The starting design is a nanobody modelled against a DUF433 domain-containing protein from an unclassified Symploca. Its CDR1 rests on a partly hydrophobic patch, CDR3 meets charged loops, and CDR2 and nearby framework residues lie along a helix.

Target: MSTTQVSIEHISIDPEIRFGKPCIQGTRIAVIDIVNCYLKMEESLEKIAKDYDLSLASVHAAMTYYYDHREELETRRAEGELFALEFAQDNPSLLQEKLRKFKSK

Starting nanobody: QVQLQESGGGLVQSGGSLRLSCAASRNIRIVLYRGWYRQAPGNQRELVASIFSDGGTLYVDSVKGRFTISRDIAENTVYLQMNSLNPEDTAVYYCKGLFVTKYDEPDYWGKGTQVTVSS

The two are predicted to dock like this:
Amino acid sequence: MSTTQVSIEHISIDPEIRFGKPCIQGTRIAVIDIVNCYLKMEESLEKIAKDYDLSLASVHAAMTYYYDHREELETRRAEGELFALEFAQDNPSLLQEKLRKFKSK
Amino acid sequence: QVQLQESGGGLVQSGGSLRLSCAASRNIRIVLYRGWYRQAPGNQRELVASIFSDGGTLYVDSVKGRFTISRDIAENTVYLQMNSLNPEDTAVYYCKGLFVTKYDEPDYWGKGTQVTVSS
């Protein structure tokens, strides 16, 4: 009899969503977004789940994923979130300057 | 209803200072971008300053060294400290935010606050 490893199925990575950040499956809400709400804004996980119509299980899975991948996710926090198409329409020259800074990482 | 609310505008003499605030509803807490724009009569709305989710900032050349954008994450509020104001800074100042919801990344604008700099 052997130990069976089980996976948490609430988190997914899709390269076309949020620049490939880990997200709650089926949504655009990234693991790091949950972390910011919980740890920086000091909102309860229950309120986060209610406000974004997420299961409490998925919000807890996001926190679990964060603690298992903290160094990687904190490194990526400084990257990528600034390249929304709407910002590019408004400020193409300023966006290009910011993109050069991120690409030089 | 989700909205951004500016405050802190007013009339000030040339060389003076003002501090603008832009509070977002606490039910829209996942922020990708916040920025300040301004529009003088007869002109297009123009970017003034931006703060990105990583804390990085960007300023247009005309305000560098005089204006500072900052944020209070816990209060979901951004600020624009405006020093050494001159009459060319007279405009309606708007805040903008790009946010994340479950299925979308909406952007919202505030209603604007008037800044008038007398000579």
């Amino acid at each position: 009899m052997s130990t069976t490893q089980v996976s948490i199925e609430h988190i997914s990575i899709d390269p076309e969503i949020r620049f490939g950040k880990p997200c709650i499956q089926g949504t655009r809400i990234a693991v790091i977004d949950i972390v910011n709400c919980y740890l920086k804004m000091e909102e309860s996980l229950e309120k986060i789940a209610k406000d974004y119509d997420l299961s409490l299980a998925s919000v807890h899975a996001a926190m679990t994923y964060y603690y298992d991948h903290r160094e990687e996710l904190e490194t990526r926090r400084a990257e990528g979130e600034l390249f929304a198409l709407e910002f590019a329409q408004d400020n193409p020259s300023l966006l290009q300057e910011k993109l050069r800074k991120f690409k030089s990482k | 209803q989700v909205q951004l609310q500016e405050s802190g505008g007013g009339l000030v003499q040339s060389g003076g200072s003002l501090r603008l605030s832009c509070a977002a509803s606490r039910n829209i807490r996942i922020v990708l971008y916040r920025g300040w724009y301004r529009q003088a009569p007869g002109n297009q709305r123009e970017l003034v300053a931006s703060i990105f989710s990583d804390g990085g900032t960007l300023y247009v050349d005309s305000v560098k060294g005089r204006f500072t954008i900052s944020r209070d994450i816990a209060e979901n509020t951004v600020y624009l400290q405006m020093n050494s104001l001159n009459p060319e800074d007279t405009a309606v100042y708007y805040c903008k935010g790009l946010f994340v919801t479950k299925y979308d990344e909406p952007d919202y604008w505030g209603k604007g606050t008037q800044v008038t700099v007398s000579s």

All structures and binding outcomes here are computed predictions, not measurements. Residues are numbered sequentially along each chain, without an antibody scheme. Each round mutates the reference, the best design so far, which is replaced only when a variant outranks it.

## Round 1: Tyr33 and Ser53

Binder Tyr33 packs against target Phe87, while Ser53 makes no steady contact. When you put p.Tyr33Val/p.Ser53Phe into the binder, predicted affinity falls sharply. No reliable pose emerges, so the cause could be the lost aromatic ring, the added bulk, or both.

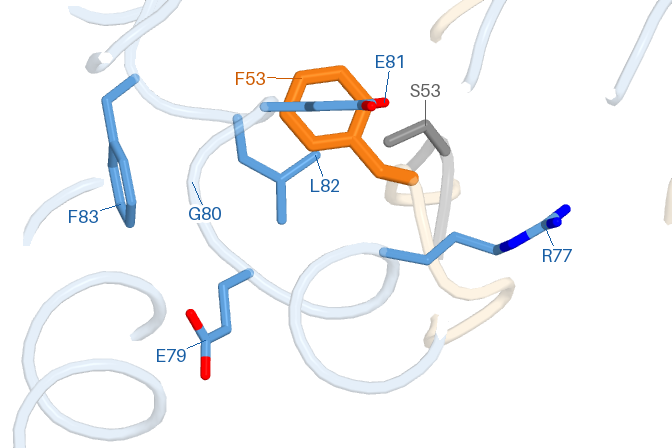
p.Ser53Phe overlaid on the earlier pose near target Arg77, Glu81 and Phe83, with the old side chain gray, the new one orange and target residues blue. These views use one predicted model apiece and draw its polar contacts as dashes; a bond that most other predictions lack is treated as absent in the text.

## Round 2: Thr101 and Asp104

Both CDR3 residues graze target Arg28, and Thr101 also brushes target Ile29 and Tyr52. With p.Thr101Ser/p.Asp104Ser, predicted engagement intensifies, and this variant becomes the reference. The serines make the same faint contacts. Any benefit seems indirect: binder Leu58 now packs against target Leu95, and binder Asp107 forms a salt bridge with target Lys103.

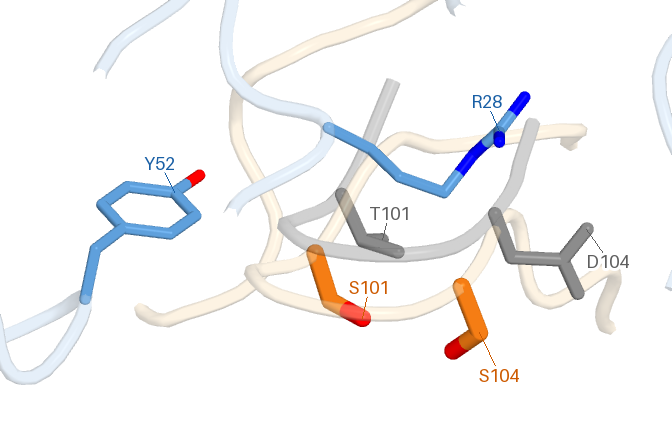
p.Thr101Ser/p.Asp104Ser beside target Arg28 and Tyr52.

## Round 3: Arg29 and Lys102

Binder Arg29 lies against target Met41 and Glu43, its backbone hydrogen-bonded to target Tyr52. Binder Lys102 packs against target Thr27, Asp53 and Leu54, with a salt bridge to that aspartate. Introduced here, p.Arg29Phe/p.Lys102Arg is a major setback for predicted binding. The pose shifts, Phe29 only skims target Tyr52, and Arg102 lacks the salt bridge. Either loss could matter.

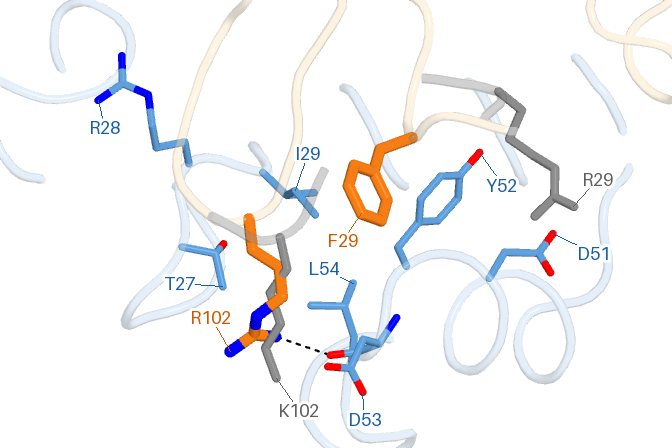
p.Arg29Phe/p.Lys102Arg among target Arg28, Tyr52 and Asp53.

## Round 4: Arg29 and Val100

Arg29 changes again, along with CDR3's Val100, which touches target Arg18. With p.Arg29Met/p.Val100Leu, modelled affinity drops steeply. In a shifted pose, Leu100 reaches target Arg28, Ile29 and Asp33, but Met29 makes only glancing contacts. Both hydrophobic replacements for Arg29 lose target Glu43, suggesting this spot prefers a positive charge.

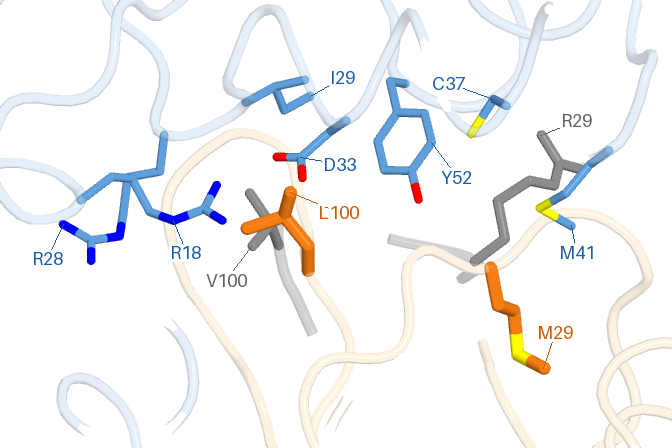
p.Arg29Met/p.Val100Leu near target Arg18, Arg28, Met41 and Tyr52.

## Round 5: Ser50 and Asp54

In CDR2, Ser50 grazes target Leu95, and Asp54 rests on target Glu81, hydrogen-bonding to its backbone. The p.Ser50Ala/p.Asp54Asn variant is predicted to engage more strongly and becomes the reference.

The binder resettles, with Ala50 against target Phe87 and Asn54 bonded to the backbone of target Arg77. Binder Tyr33 gains packing on target Phe87 and a hydrogen bond to target Asp90. Alanine plausibly suits the aromatic surface, and asparagine removes a negative charge near a glutamate, though their contributions can't be separated.

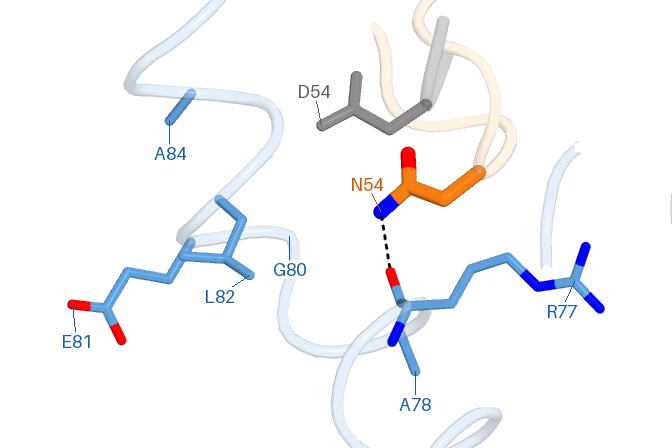
p.Asp54Asn beside target Arg77 and Glu81.

## Round 6: Asn54 and Lys102

Binder Asn54 holds the backbone of target Arg77, and Lys102 pairs with target Asp53. The combination p.Asn54Asp/p.Lys102Arg is a setback for computed binding. Asp54 loses the hydrogen bond, perhaps because its side chain can't donate one. Arg102 keeps a backbone bond to target Arg28 but gives up the salt bridge.

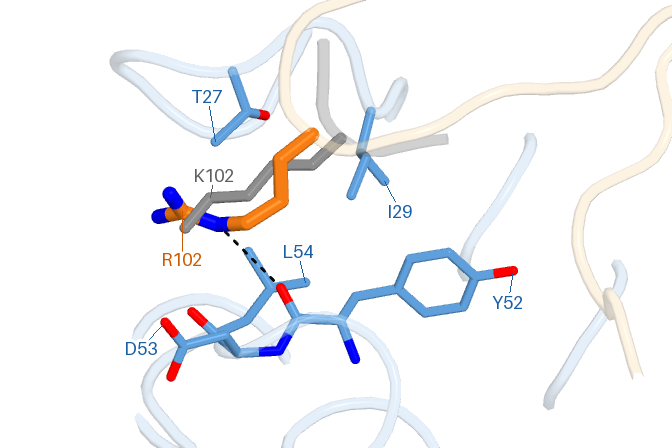
p.Lys102Arg near target Tyr52, Asp53 and Leu54.

## Round 7: Ser53 and Lys102

Binder Ser53 just brushes target Phe83, while Lys102 has its usual salt bridge. Put in p.Ser53Gly/p.Lys102Arg, and predicted affinity falls. Gly53 has no steady contact. Arg102 hydrogen-bonds to the backbone of target Tyr52 and Asp53, which apparently doesn't make up for the lost charge pair.

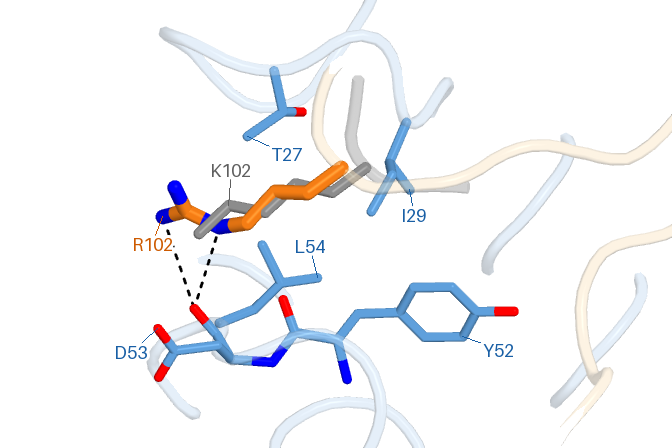
p.Lys102Arg near target Thr27, Ile29 and Asp53.

## Round 8: Leu58 and Lys102

CDR2's Leu58 lightly touches target Phe87, and Lys102 sits against target Asp53 and Leu54. Modelled engagement by the p.Leu58Val/p.Lys102Arg variant wanes. Val58 drifts out of contact, and Arg102 again misses both the salt bridge and target Leu54. Despite its matching charge, arginine's broad tip seems a poorer fit than lysine's compact amine.

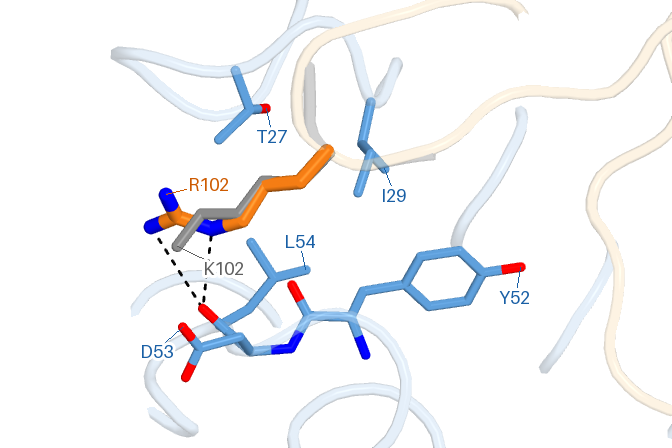
p.Lys102Arg beside target Thr27, Asp53 and Leu54.

## Round 9: Tyr33 and Tyr103

Binder Tyr33 now packs against target Phe87 and Asp90 and hydrogen-bonds to target Asp90 and Asn91. Binder Tyr103 only skims target Gly26 and Arg28. For predicted binding, p.Tyr33Ser/p.Tyr103Ile is a large step back. Ser33 still touches target Phe87 but makes neither hydrogen bond, probably because it is too short. Ile103 stays peripheral.

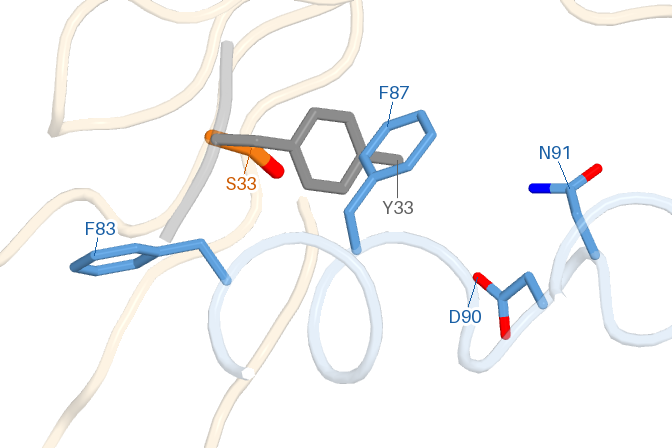
p.Tyr33Ser facing target Phe87, Asp90 and Asn91.

## Round 10: Ile28 and Leu58

Binder Ile28 grazes target Tyr52, as binder Leu58 does target Phe87. With p.Ile28Ser/p.Leu58Val, predicted affinity holds, and the reference stays. Ser28 gains a backbone hydrogen bond to target Tyr52 and Val58 packs against target Phe87, while binder Arg29 loses a salt bridge to target Asp51. Valine looks tolerable here, which points toward Arg102 as the problem in round 8.

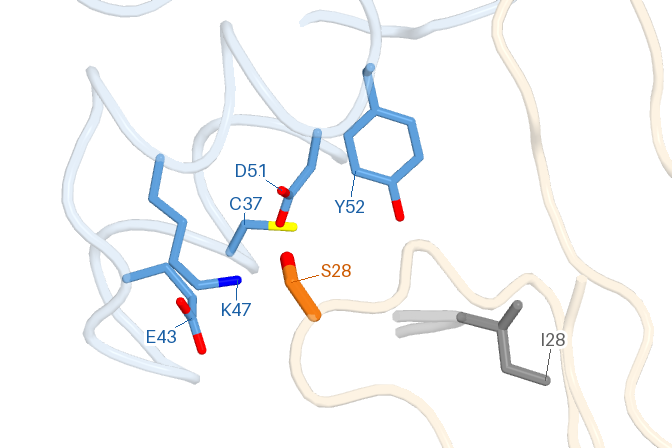
p.Ile28Ser near target Asp51 and Tyr52, with the old binder overlaid on the new pose.

## Round 11: Leu58 and Leu98

Binder Leu58 sits lightly on target Phe87, and CDR3's Leu98 packs against target Asp90. Computed engagement weakens greatly with p.Leu58Val/p.Leu98Pro. The pose moves, Val58 merely brushes target Leu94, and Pro98 has no steady contact. Given round 10, proline is the likelier cause: it removes a backbone hydrogen-bond donor and may distort the base of CDR3.

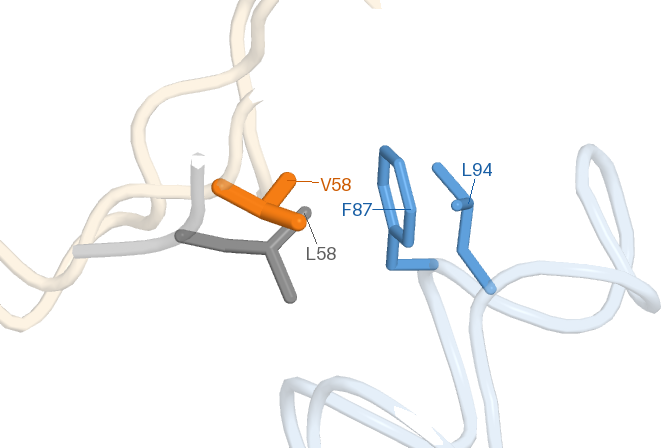
p.Leu58Val near target Phe87 and Leu94.

## Round 12: Arg26 and Ser101

Binder Arg26 has no steady contact, and Ser101 skims target Arg28, Ile29 and Tyr52. Introduced together, p.Arg26Lys/p.Ser101Asp is neutral for predicted binding and isn't kept. Lys26 stays clear of the target and Asp101 makes the same faint contacts, consistent with both lying outside the interface's core.

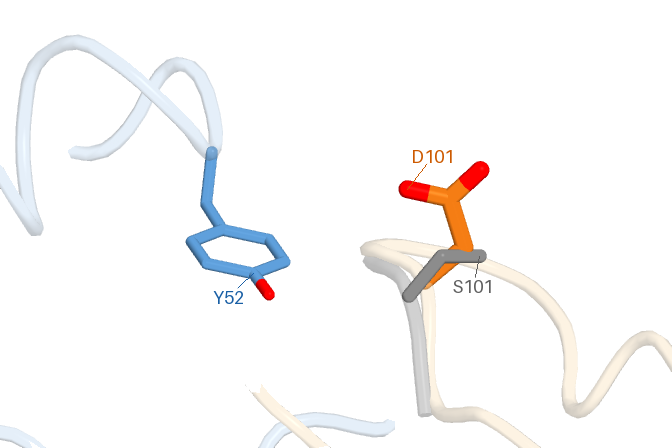
p.Ser101Asp beside target Tyr52.

## Round 13: Ile30 and Tyr103

CDR1's Ile30 nestles against target Asp33, Cys37 and Tyr52, its backbone bonded to that tyrosine. Binder Tyr103 grazes target Gly26 and Arg28. When you add p.Ile30Arg/p.Tyr103Gln, expected affinity plunges. No dependable pose is found. A long, charged arginine may not fit the isoleucine's niche, though Gln103 could contribute.

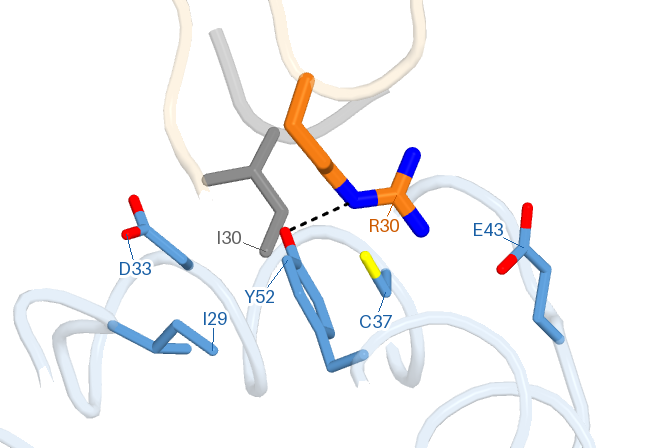
p.Ile30Arg near target Asp33, Cys37 and Tyr52.

## Round 14: Ser101 and Tyr103

Both binder residues make only slight contact around target Arg28. Predicted engagement by the p.Ser101Lys/p.Tyr103Arg variant fades markedly. The new side chains remain peripheral, while binder Asn54 loses its bond to target Arg77 and binder Leu98 leaves target Asp90. Local contacts explain little, but two added positive charges may be repelled by target Arg28.

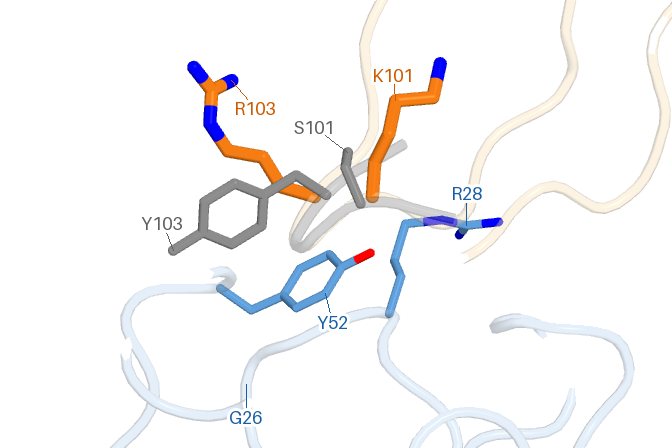
p.Ser101Lys/p.Tyr103Arg near target Gly26, Arg28 and Tyr52.

## Round 15: Tyr33 and Ser101

Binder Tyr33 spans target Phe87, Asp90 and Asn91, while Ser101 brushes the target's Arg28 loop. In the model, p.Tyr33Lys/p.Ser101Glu is a severe setback for binding. Lys33 finds no steady partner, the pose shifts, and binder Ala50 comes off target Phe87. Glu101 stays marginal, and aspartate was tolerated there, so losing the tyrosine is the likelier cause.

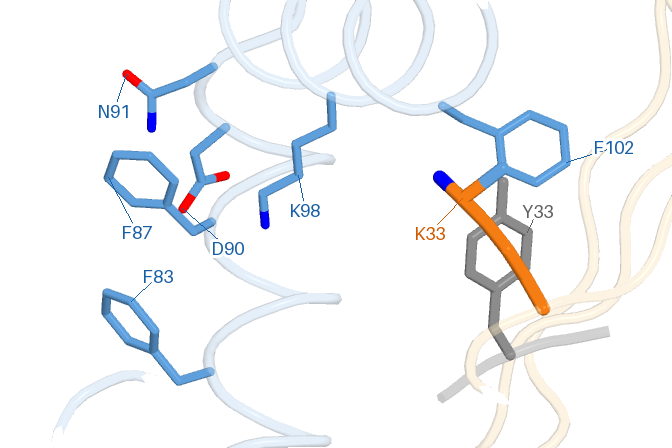
p.Tyr33Lys near target Phe87, Asp90 and Asn91.

## Round 16: Tyr33 and Tyr103

Binder Tyr33 again starts with its packing and hydrogen bonds, and Tyr103 with its light touch on target Gly26 and Arg28. With p.Tyr33Ala/p.Tyr103Arg, predicted affinity falls a long way. Ala33 retains only target Phe87, Arg103 grazes target Arg28, and the shifted pose breaks binder Lys96's salt bridge to target Asp90. Tyrosine's ring and hydroxyl probably both matter at position 33, though Arg103 also featured in round 14's drop.

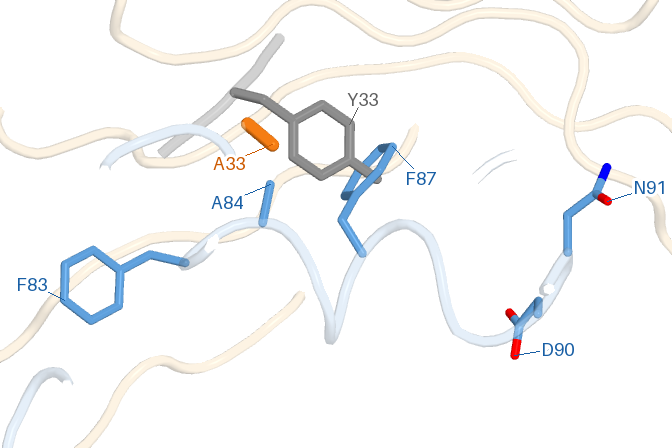
p.Tyr33Ala facing target Phe87, Asp90 and Asn91.

## What this target wants

The best design comes from round 5 and carries p.Ser50Ala/p.Asp54Asn/p.Thr101Ser/p.Asp104Ser. It is predicted to bind better than the start, with moderate confidence in the modelled interface.

Final nanobody: QVQLQESGGGLVQSGGSLRLSCAASRNIRIVLYRGWYRQAPGNQRELVAAIFSNGGTLYVDSVKGRFTISRDIAENTVYLQMNSLNPEDTAVYYCKGLFVSKYSEPDYWGKGTQVTVSS

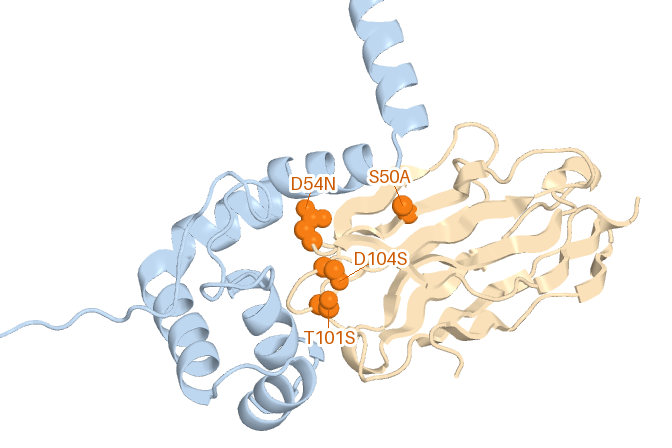
The final complex, with the target pale blue, the binder pale orange and side chains that differ from the start as orange spheres.

Mutations always came in pairs, so single-position preferences are inferences. Along the target's helices, the predictions favor binder Tyr33, with its ring on target Phe87 and hydrogen bonds to target Asp90 and Asn91. They also favor a small nonpolar Ala50 and a neutral, hydrogen-bonding Asn54, with binder Lys96 and Leu98 meeting target Asp90.

Elsewhere, they favor binder Arg29 near target Glu43 and Asp51, hydrophobic binder Ile30 against target Cys37 and Tyr52, and binder Lys102 paired with target Asp53. Serines suit binder positions 101 and 104, while 26, 28 and 58 appear to tolerate some change.

The predictions argue against replacing binder Tyr33, Arg29 or Ile30, using arginine at 102 or proline at 98, and adding positive charge beside target Arg28. Binder Tyr103 is also safer left alone: its contacts are faint, yet every variant that changed it fared far worse.